Interviewer: How does a nanobody cover a patch of aromatic rings while also satisfying the charged groups among them? That is the problem at this site on a DUF3841 domain-containing protein from Bacillales.

The target is: MGTFWTIQSIEKWQEVKDIGYLTGAYDYVWPEFIEPYQWMVQQMKSRIKDCNQEDAPIWLWTERPDLRRSGHLGKGERGVLLKVDIDDKRVLLSDFQAWHFVLDGTYCNVEAKEDSELNLSSESIQRSWEKIFDLNYLYNHPEWGDCVIQGVTCNVFLHEITLEKEFISR

The starting nanobody is: EVQLVESGGGLVQPGGSLTLSCAASGSIPRRSPMAWYRQAPGKKRELVAGILYSGRTNYADSVKGRFTISRDNAKNSVYLQMNSLRAEDTAVYYCAVEPYGPLESYHWGQGTLVTVSS

Co-folded model of the target and the binder:
Amino acid sequence: MGTFWTIQSIEKWQEVKDIGYLTGAYDYVWPEFIEPYQWMVQQMKSRIKDCNQEDAPIWLWTERPDLRRSGHLGKGERGVLLKVDIDDKRVLLSDFQAWHFVLDGTYCNVEAKEDSELNLSSESIQRSWEKIFDLNYLYNHPEWGDCVIQGVTCNVFLHEITLEKEFISR
Amino acid sequence: EVQLVESGGGLVQPGGSLTLSCAASGSIPRRSPMAWYRQAPGKKRELVAGILYSGRTNYADSVKGRFTISRDNAKNSVYLQMNSLRAEDTAVYYCAVEPYGPLESYHWGQGTLVTVSS
């Protein structure tokens, strides 16, 4: 059992209360990132037991976010900080910075190798993205350094969610 | 903290050109996607163009062929070349760093006004 956090719009929170569970949505995802997000969903399906959804990932902080920081939502937009209490096995952790290789569609070159040393086939590139989950490897690799941990999960039921605070995004 | 400073807005006649610039500083991931959004009075903010760290771009249909986004990763800077400007391009243009995970949120500049009028 672990505790995580997610920030959602007030409108999304009303939807969650109405339907009884939180889903991820692709509504604000750039068209170019749909495939990277779908790749993450496939990773979730293979790594999280009973995760079979086609919705976008639900993104989680592993530490309570500081609501005084700007940019959590659009400036002036009403939002909610939701606490999520779920089994740790339902959360797939990755390095936030390494995730950007997946978003870019490029080889996950955490080792800082020269291009001539890389296998740049589509399969090799996609296999390299799995490194984003190997936090022990990344943390200990001299070319990479410290990780910034993020989580993803499948649908979360309303009874697993506690409204912690409403806020206005800065 | 992240700071975004836009520049290059102004008054221009239809058919004219402007170049917008945005410099990002502070605690942003260097690989973050960057974008230009715009907001006309009484309308919702809309995506104009986005650019990945790799240089791959995306454009709103209304600006394709007229606008070009580019970035300088070493300077954490993004640019918008706007050609063949039209009255409907009048808006405040915002530079953004896109959040694609929970740890970074939208980061917006103060905006720069572009007015297209004769």

Designer: All structures and outcomes here are computed predictions about the interface, not measurements. Numbering is sequential along each chain, rather than by an antibody scheme.

Interviewer: What comes of changing the binder's proline 33 to isoleucine in CDR1 and leucine 52 to phenylalanine in CDR2?

Designer: A large predicted gain, making this the running best. Both positions keep their contacts and add target Leu103, and Phe52 also reaches target Glu32. The larger side chains probably fill this hydrophobic patch better, though neither can be credited alone.

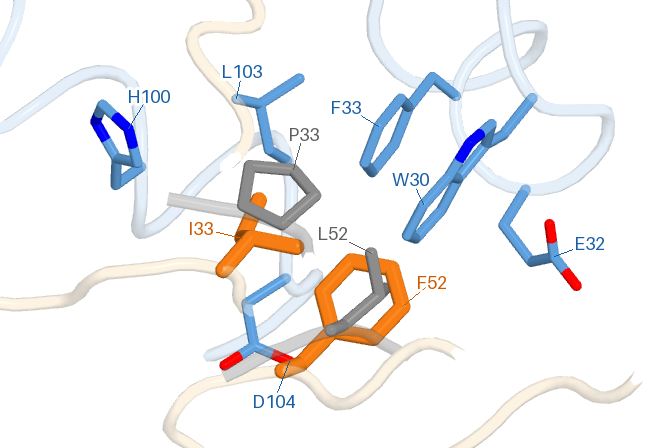
Leucine 52 to phenylalanine and proline 33 to isoleucine, old side chains gray and new orange, with target Trp30, Phe33 and Leu103 in blue. Each close-up shows one of several predicted models, with close polar atoms joined by dashes; only those that persist from model to model count as bonds in the text.

Interviewer: What about arginine 30 to lysine, phenylalanine 52 to histidine and, in CDR3, tyrosine 100 to tryptophan?

Designer: That variant underperforms badly in silico. It has no reliable placement, so only the old contacts offer clues. Binder Arg30 lies against target Gln97 and Trp144 and hydrogen-bonds to the Asp146 backbone. Lysine may not reproduce that, and histidine is less hydrophobic than phenylalanine.

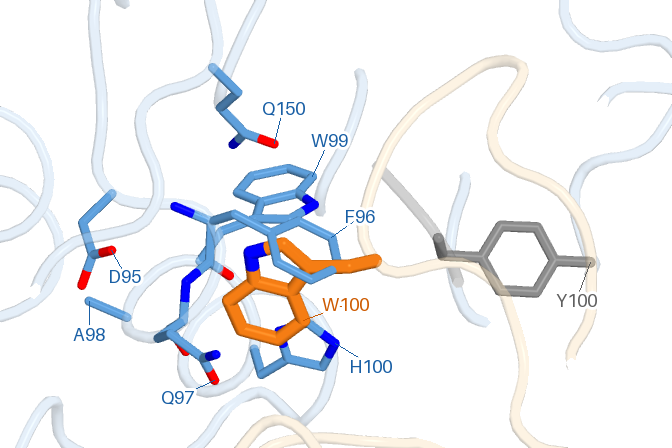
Tyrosine 100 to tryptophan, overlaid on the earlier pose, near target Phe96, Trp99 and His100.

Interviewer: And proline 29 to serine in CDR1, with leucine 103 to tryptophan in CDR3?

Designer: The modelled interaction gets much weaker. Proline rests on target Phe96 and His100, whereas serine only grazes the surface. Tryptophan adds target Leu60, but binder Glu104 loses its salt bridge to target Arg69, suggesting that the bulky ring shifts the loop.

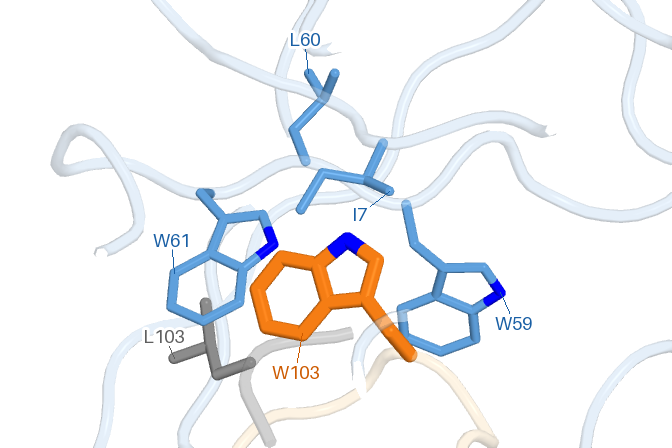
Leucine 103 to tryptophan, the old binder overlaid on the new pose, near target Trp59, Leu60 and Trp61.

Interviewer: Suppose we take arginine 30 to serine, alanine 35 to valine and tyrosine 106 to alanine?

Designer: That is expected to reduce affinity sharply. Valine meets target Trp30 more fully, and alanine's backbone bonds to target Gly71. Serine still bonds to target Gln97 but misses Trp144 and Asp146, so arginine's reach may matter more than those additions.

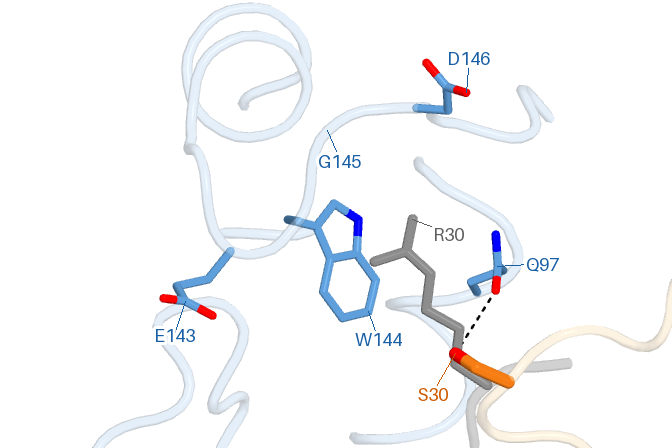
Arginine 30 to serine, with target Gln97, Trp144 and Asp146.

Interviewer: How do phenylalanine 52 to glycine, serine 54 to histidine and tyrosine 106 to lysine fare?

Designer: The variant is far less likely to bind, by the model, and its position is uncertain. Glycine removes the ring covering target Phe33 and Leu103, while histidine replaces a small hydroxyl bonded to target Asp104. Either could unseat CDR2.

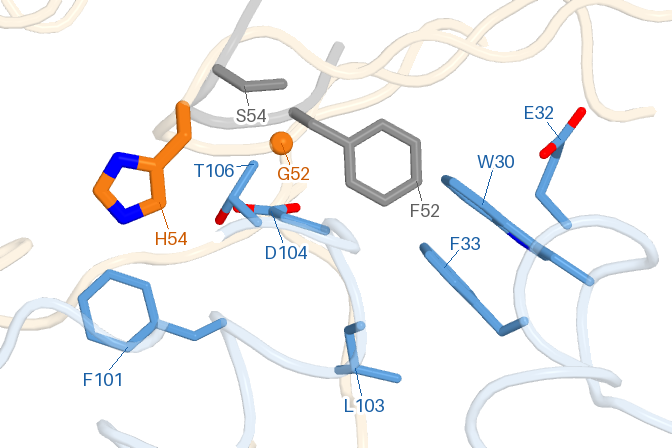
Phenylalanine 52 to glycine and serine 54 to histidine, with target Phe33, Leu103 and Asp104.

Interviewer: What of arginine 30 to tyrosine, arginine 31 to valine and serine 105 to leucine?

Designer: A large predicted loss, with no trustworthy structure. Binder Ser105 only brushes target Gly71 and His72, whereas the arginines engage target Gln97, Trp144 and Phe101. Removing them is a plausible cause.

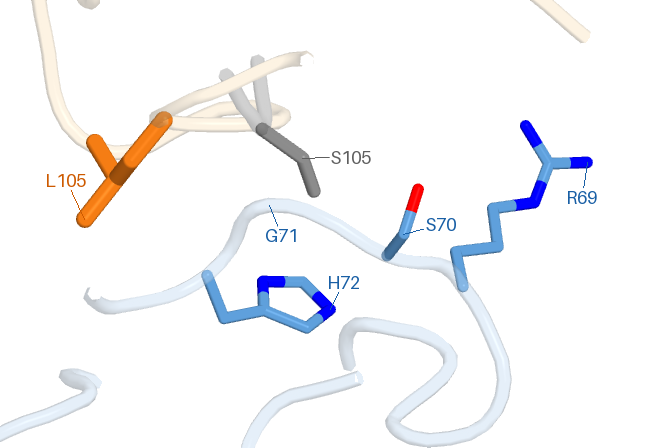
Serine 105 to leucine, beside target Arg69, Gly71 and His72.

Interviewer: And asparagine 58 to tyrosine, proline 102 to alanine and leucine 103 to aspartate?

Designer: This outperforms the running best in silico and replaces it. In CDR2, tyrosine trades a hydrogen bond to target Glu32 for added packing on Phe33. In CDR3, alanine makes backbone hydrogen bonds to target Trp61 and Gln150, perhaps helped by having the amide hydrogen that proline lacks. Aspartate stays against target Trp61, adds Phe96 and takes over the Arg69 salt bridge from binder Glu104.

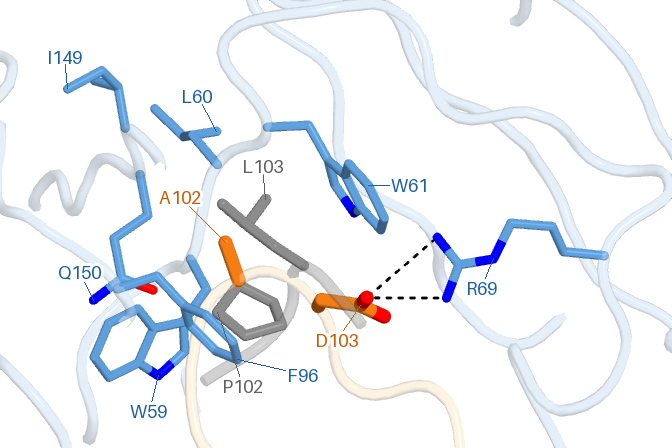
Proline 102 to alanine and leucine 103 to aspartate, with target Trp61, Arg69 and Gln150.

Interviewer: What happens with proline 99 to threonine and tyrosine 106 to lysine, both in CDR3?

Designer: The modelled interaction gets stronger, and both substitutions carry forward. Proline has no consistent partner, while threonine lies against target Phe96 and His100. Binder Tyr100 also gains a backbone bond to target His100. Position 106 keeps its backbone bond to target Gly71, so threonine seems the likelier contributor, though it is not isolated.

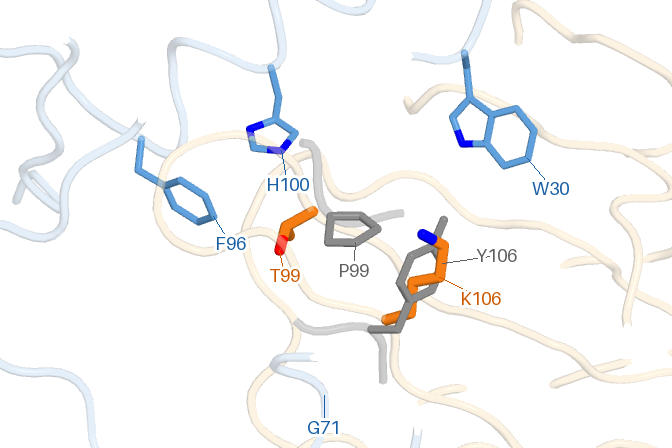
Tyrosine 106 to lysine and proline 99 to threonine, with target Gly71, Phe96 and His100.

Interviewer: How about phenylalanine 52 to leucine, threonine 99 to serine and aspartate 103 to leucine?

Designer: They bring a predicted loss. Position 52 lets go of target Leu103, and position 99 of target His100. The binder's new Leu103 adds target Val148 and Gln150 but cannot pair with Arg69's charge.

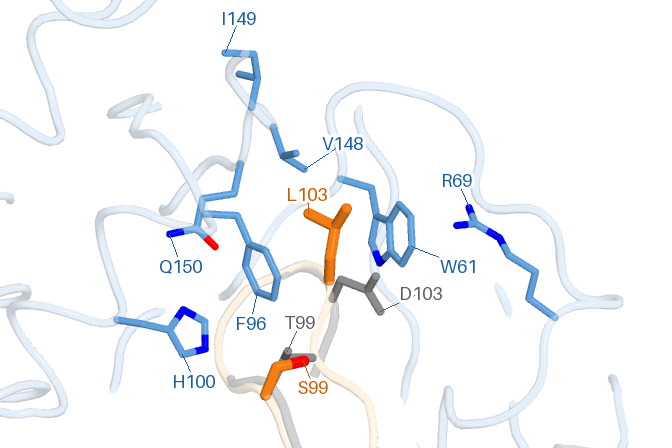
Aspartate 103 to leucine and threonine 99 to serine, with target Arg69, Phe96 and His100.

Interviewer: And phenylalanine 52 to leucine with aspartate 103 to isoleucine?

Designer: The pair underperforms in silico, even with binder Thr99 retained. Isoleucine keeps the packing on target Trp61 and Phe96, which points to the missing salt bridge, the smaller residue at 52, or both.

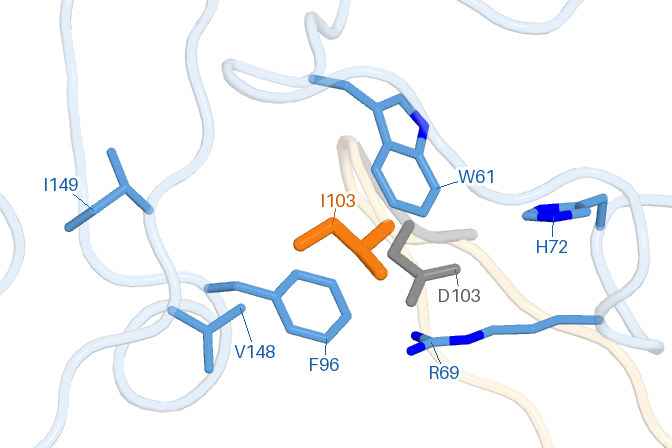
Aspartate 103 to isoleucine, among target Trp61, Arg69 and Phe96.

Interviewer: What follows from arginine 30 to glutamate, arginine 56 to tryptophan and glycine 101 to leucine?

Designer: Binding becomes much less likely, by the model, and no dependable pose emerges. In the running best, Arg56 forms a salt bridge with target Asp104, which tryptophan cannot do. Glutamate would also bring negative charge toward the target backbone at Trp144 and Asp146, where arginine donates hydrogen bonds.

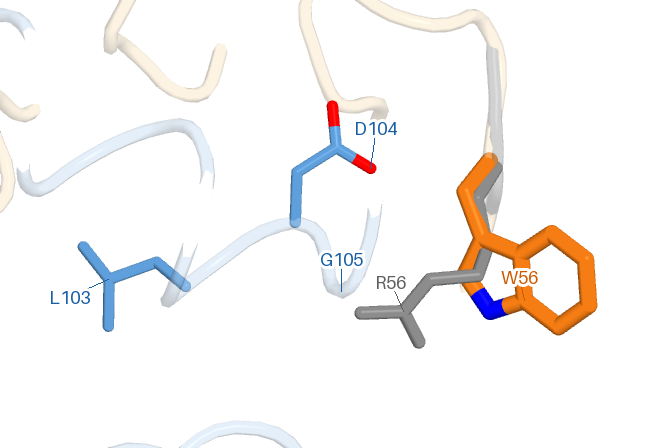
Arginine 56 to tryptophan, overlaid on the earlier pose, near target Leu103, Asp104 and Gly105.

Interviewer: And serine 54 to arginine with glycine 101 to methionine?

Designer: They are expected to reduce affinity greatly, and the binder cannot be placed with confidence. Glycine sits lightly against target Tyr37, Trp59 and Trp99, where a long side chain may not fit. Arginine complements target Asp104 in charge but may be too long to mimic serine's hydrogen bond.

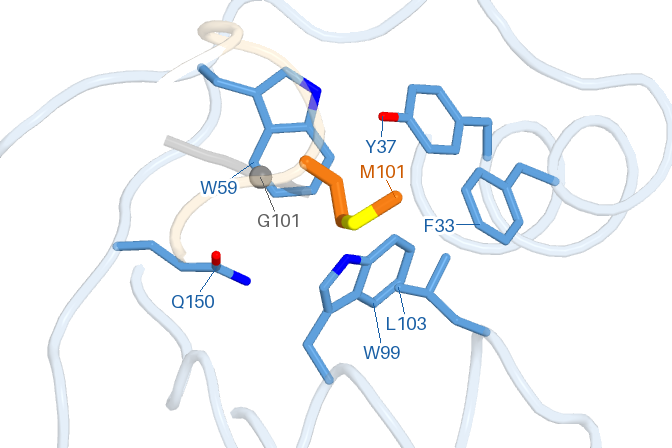
Glycine 101 to methionine, with target Tyr37, Trp59 and Trp99.

Interviewer: What about phenylalanine 52 to asparagine, arginine 56 to lysine and lysine 106 to tyrosine?

Designer: The predicted loss is large, and the geometry is unresolved. Earlier designs tolerate tyrosine at 106, so suspicion falls on CDR2. Asparagine gives up hydrophobic surface, and lysine keeps the charge but lacks arginine's broad array of hydrogen-bond donors.

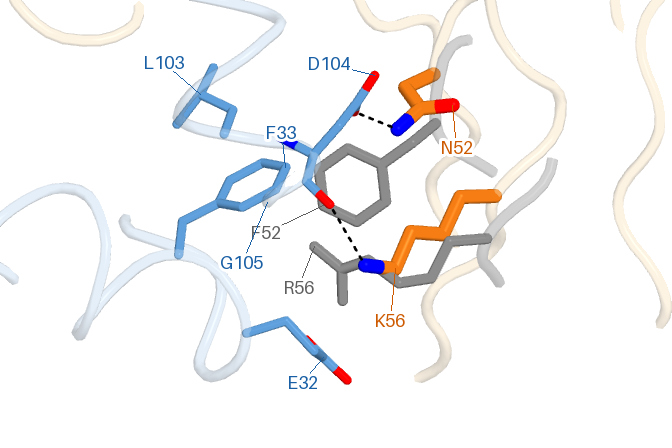
Phenylalanine 52 to asparagine and arginine 56 to lysine, with target Phe33, Leu103 and Asp104.

Interviewer: How do arginine 31 to valine, tyrosine 53 to asparagine and aspartate 103 to methionine do?

Designer: The modelled interaction weakens. Position 53 only skims the target either way, but position 31 loses its salt bridge to target Asp104, as does position 103 to target Arg69. Methionine's extra packing on target Val148 and Gln150 apparently does not compensate.

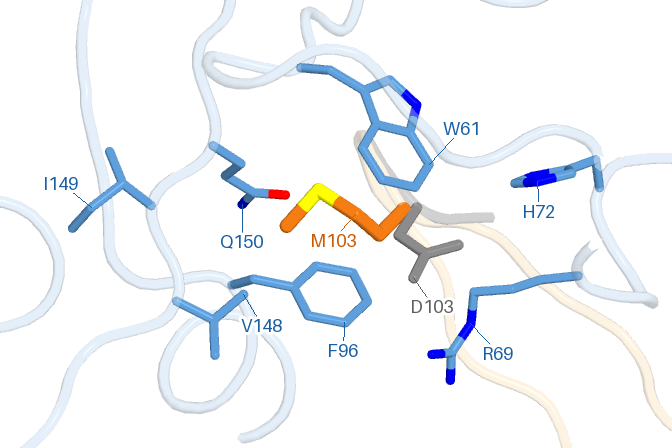
Aspartate 103 to methionine, with target Trp61, Arg69 and Val148.

Interviewer: And phenylalanine 52 to asparagine with tyrosine 58 to phenylalanine?

Designer: This underperforms by a wide margin in silico. Binder Phe58 adds target Trp30, but asparagine leaves target Phe33 and scarcely reaches Leu103 and Asp104. Binder Ser54 and Arg56 also lose hydrogen bonds, suggesting that the ring at 52 helps position its neighbours.

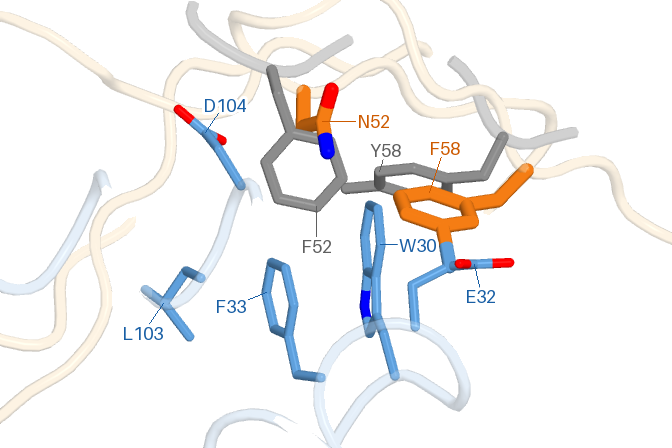
Phenylalanine 52 to asparagine and tyrosine 58 to phenylalanine, with target Trp30, Glu32 and Phe33.

Interviewer: Which design is best overall?

Designer: The one carrying Ile33, Phe52, Tyr58, Thr99, Ala102, Asp103 and Lys106, a large predicted gain over the start, with a confidently modelled interface.

Its sequence is: EVQLVESGGGLVQPGGSLTLSCAASGSIPRRSIMAWYRQAPGKKRELVAGIFYSGRTYYADSVKGRFTISRDNAKNSVYLQMNSLRAEDTAVYYCAVETYGADESKHWGQGTLVTVSS

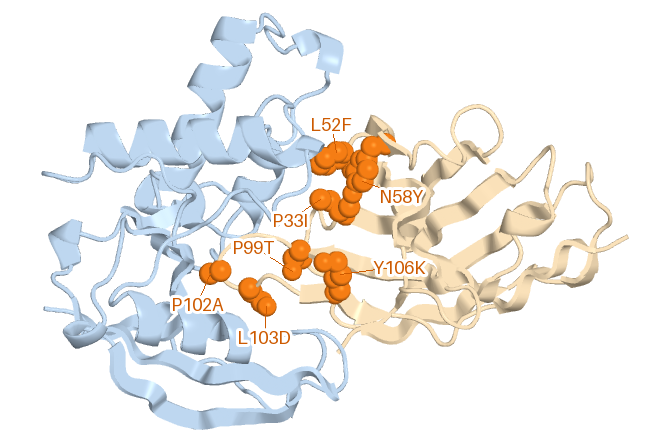
The final complex, target pale blue and binder pale orange, with side chains that differ from the start as orange spheres.

Interviewer: So what does this target want from a binder?

Designer: The predictions favor hydrophobic packing ringed by specific polar contacts. Binder Ile33, Phe52 and Tyr100 cover the patch around target Phe33, and Thr99 meets target Phe96 and His100. Binder Arg31, Ser54 and Arg56 surround target Asp104, while the long Arg30 reaches the target backbone at Trp144 and Asp146. In CDR3, they favor small residues at 101 and 102, and a carboxylate at 103 facing target Arg69.

Because the substitutions come in groups, each preference is an inference. Still, the predictions argue against a small or polar residue at 52, bulk at 54 or 101, replacing those arginines, and trading the salt bridge at 103 for more hydrophobic contact.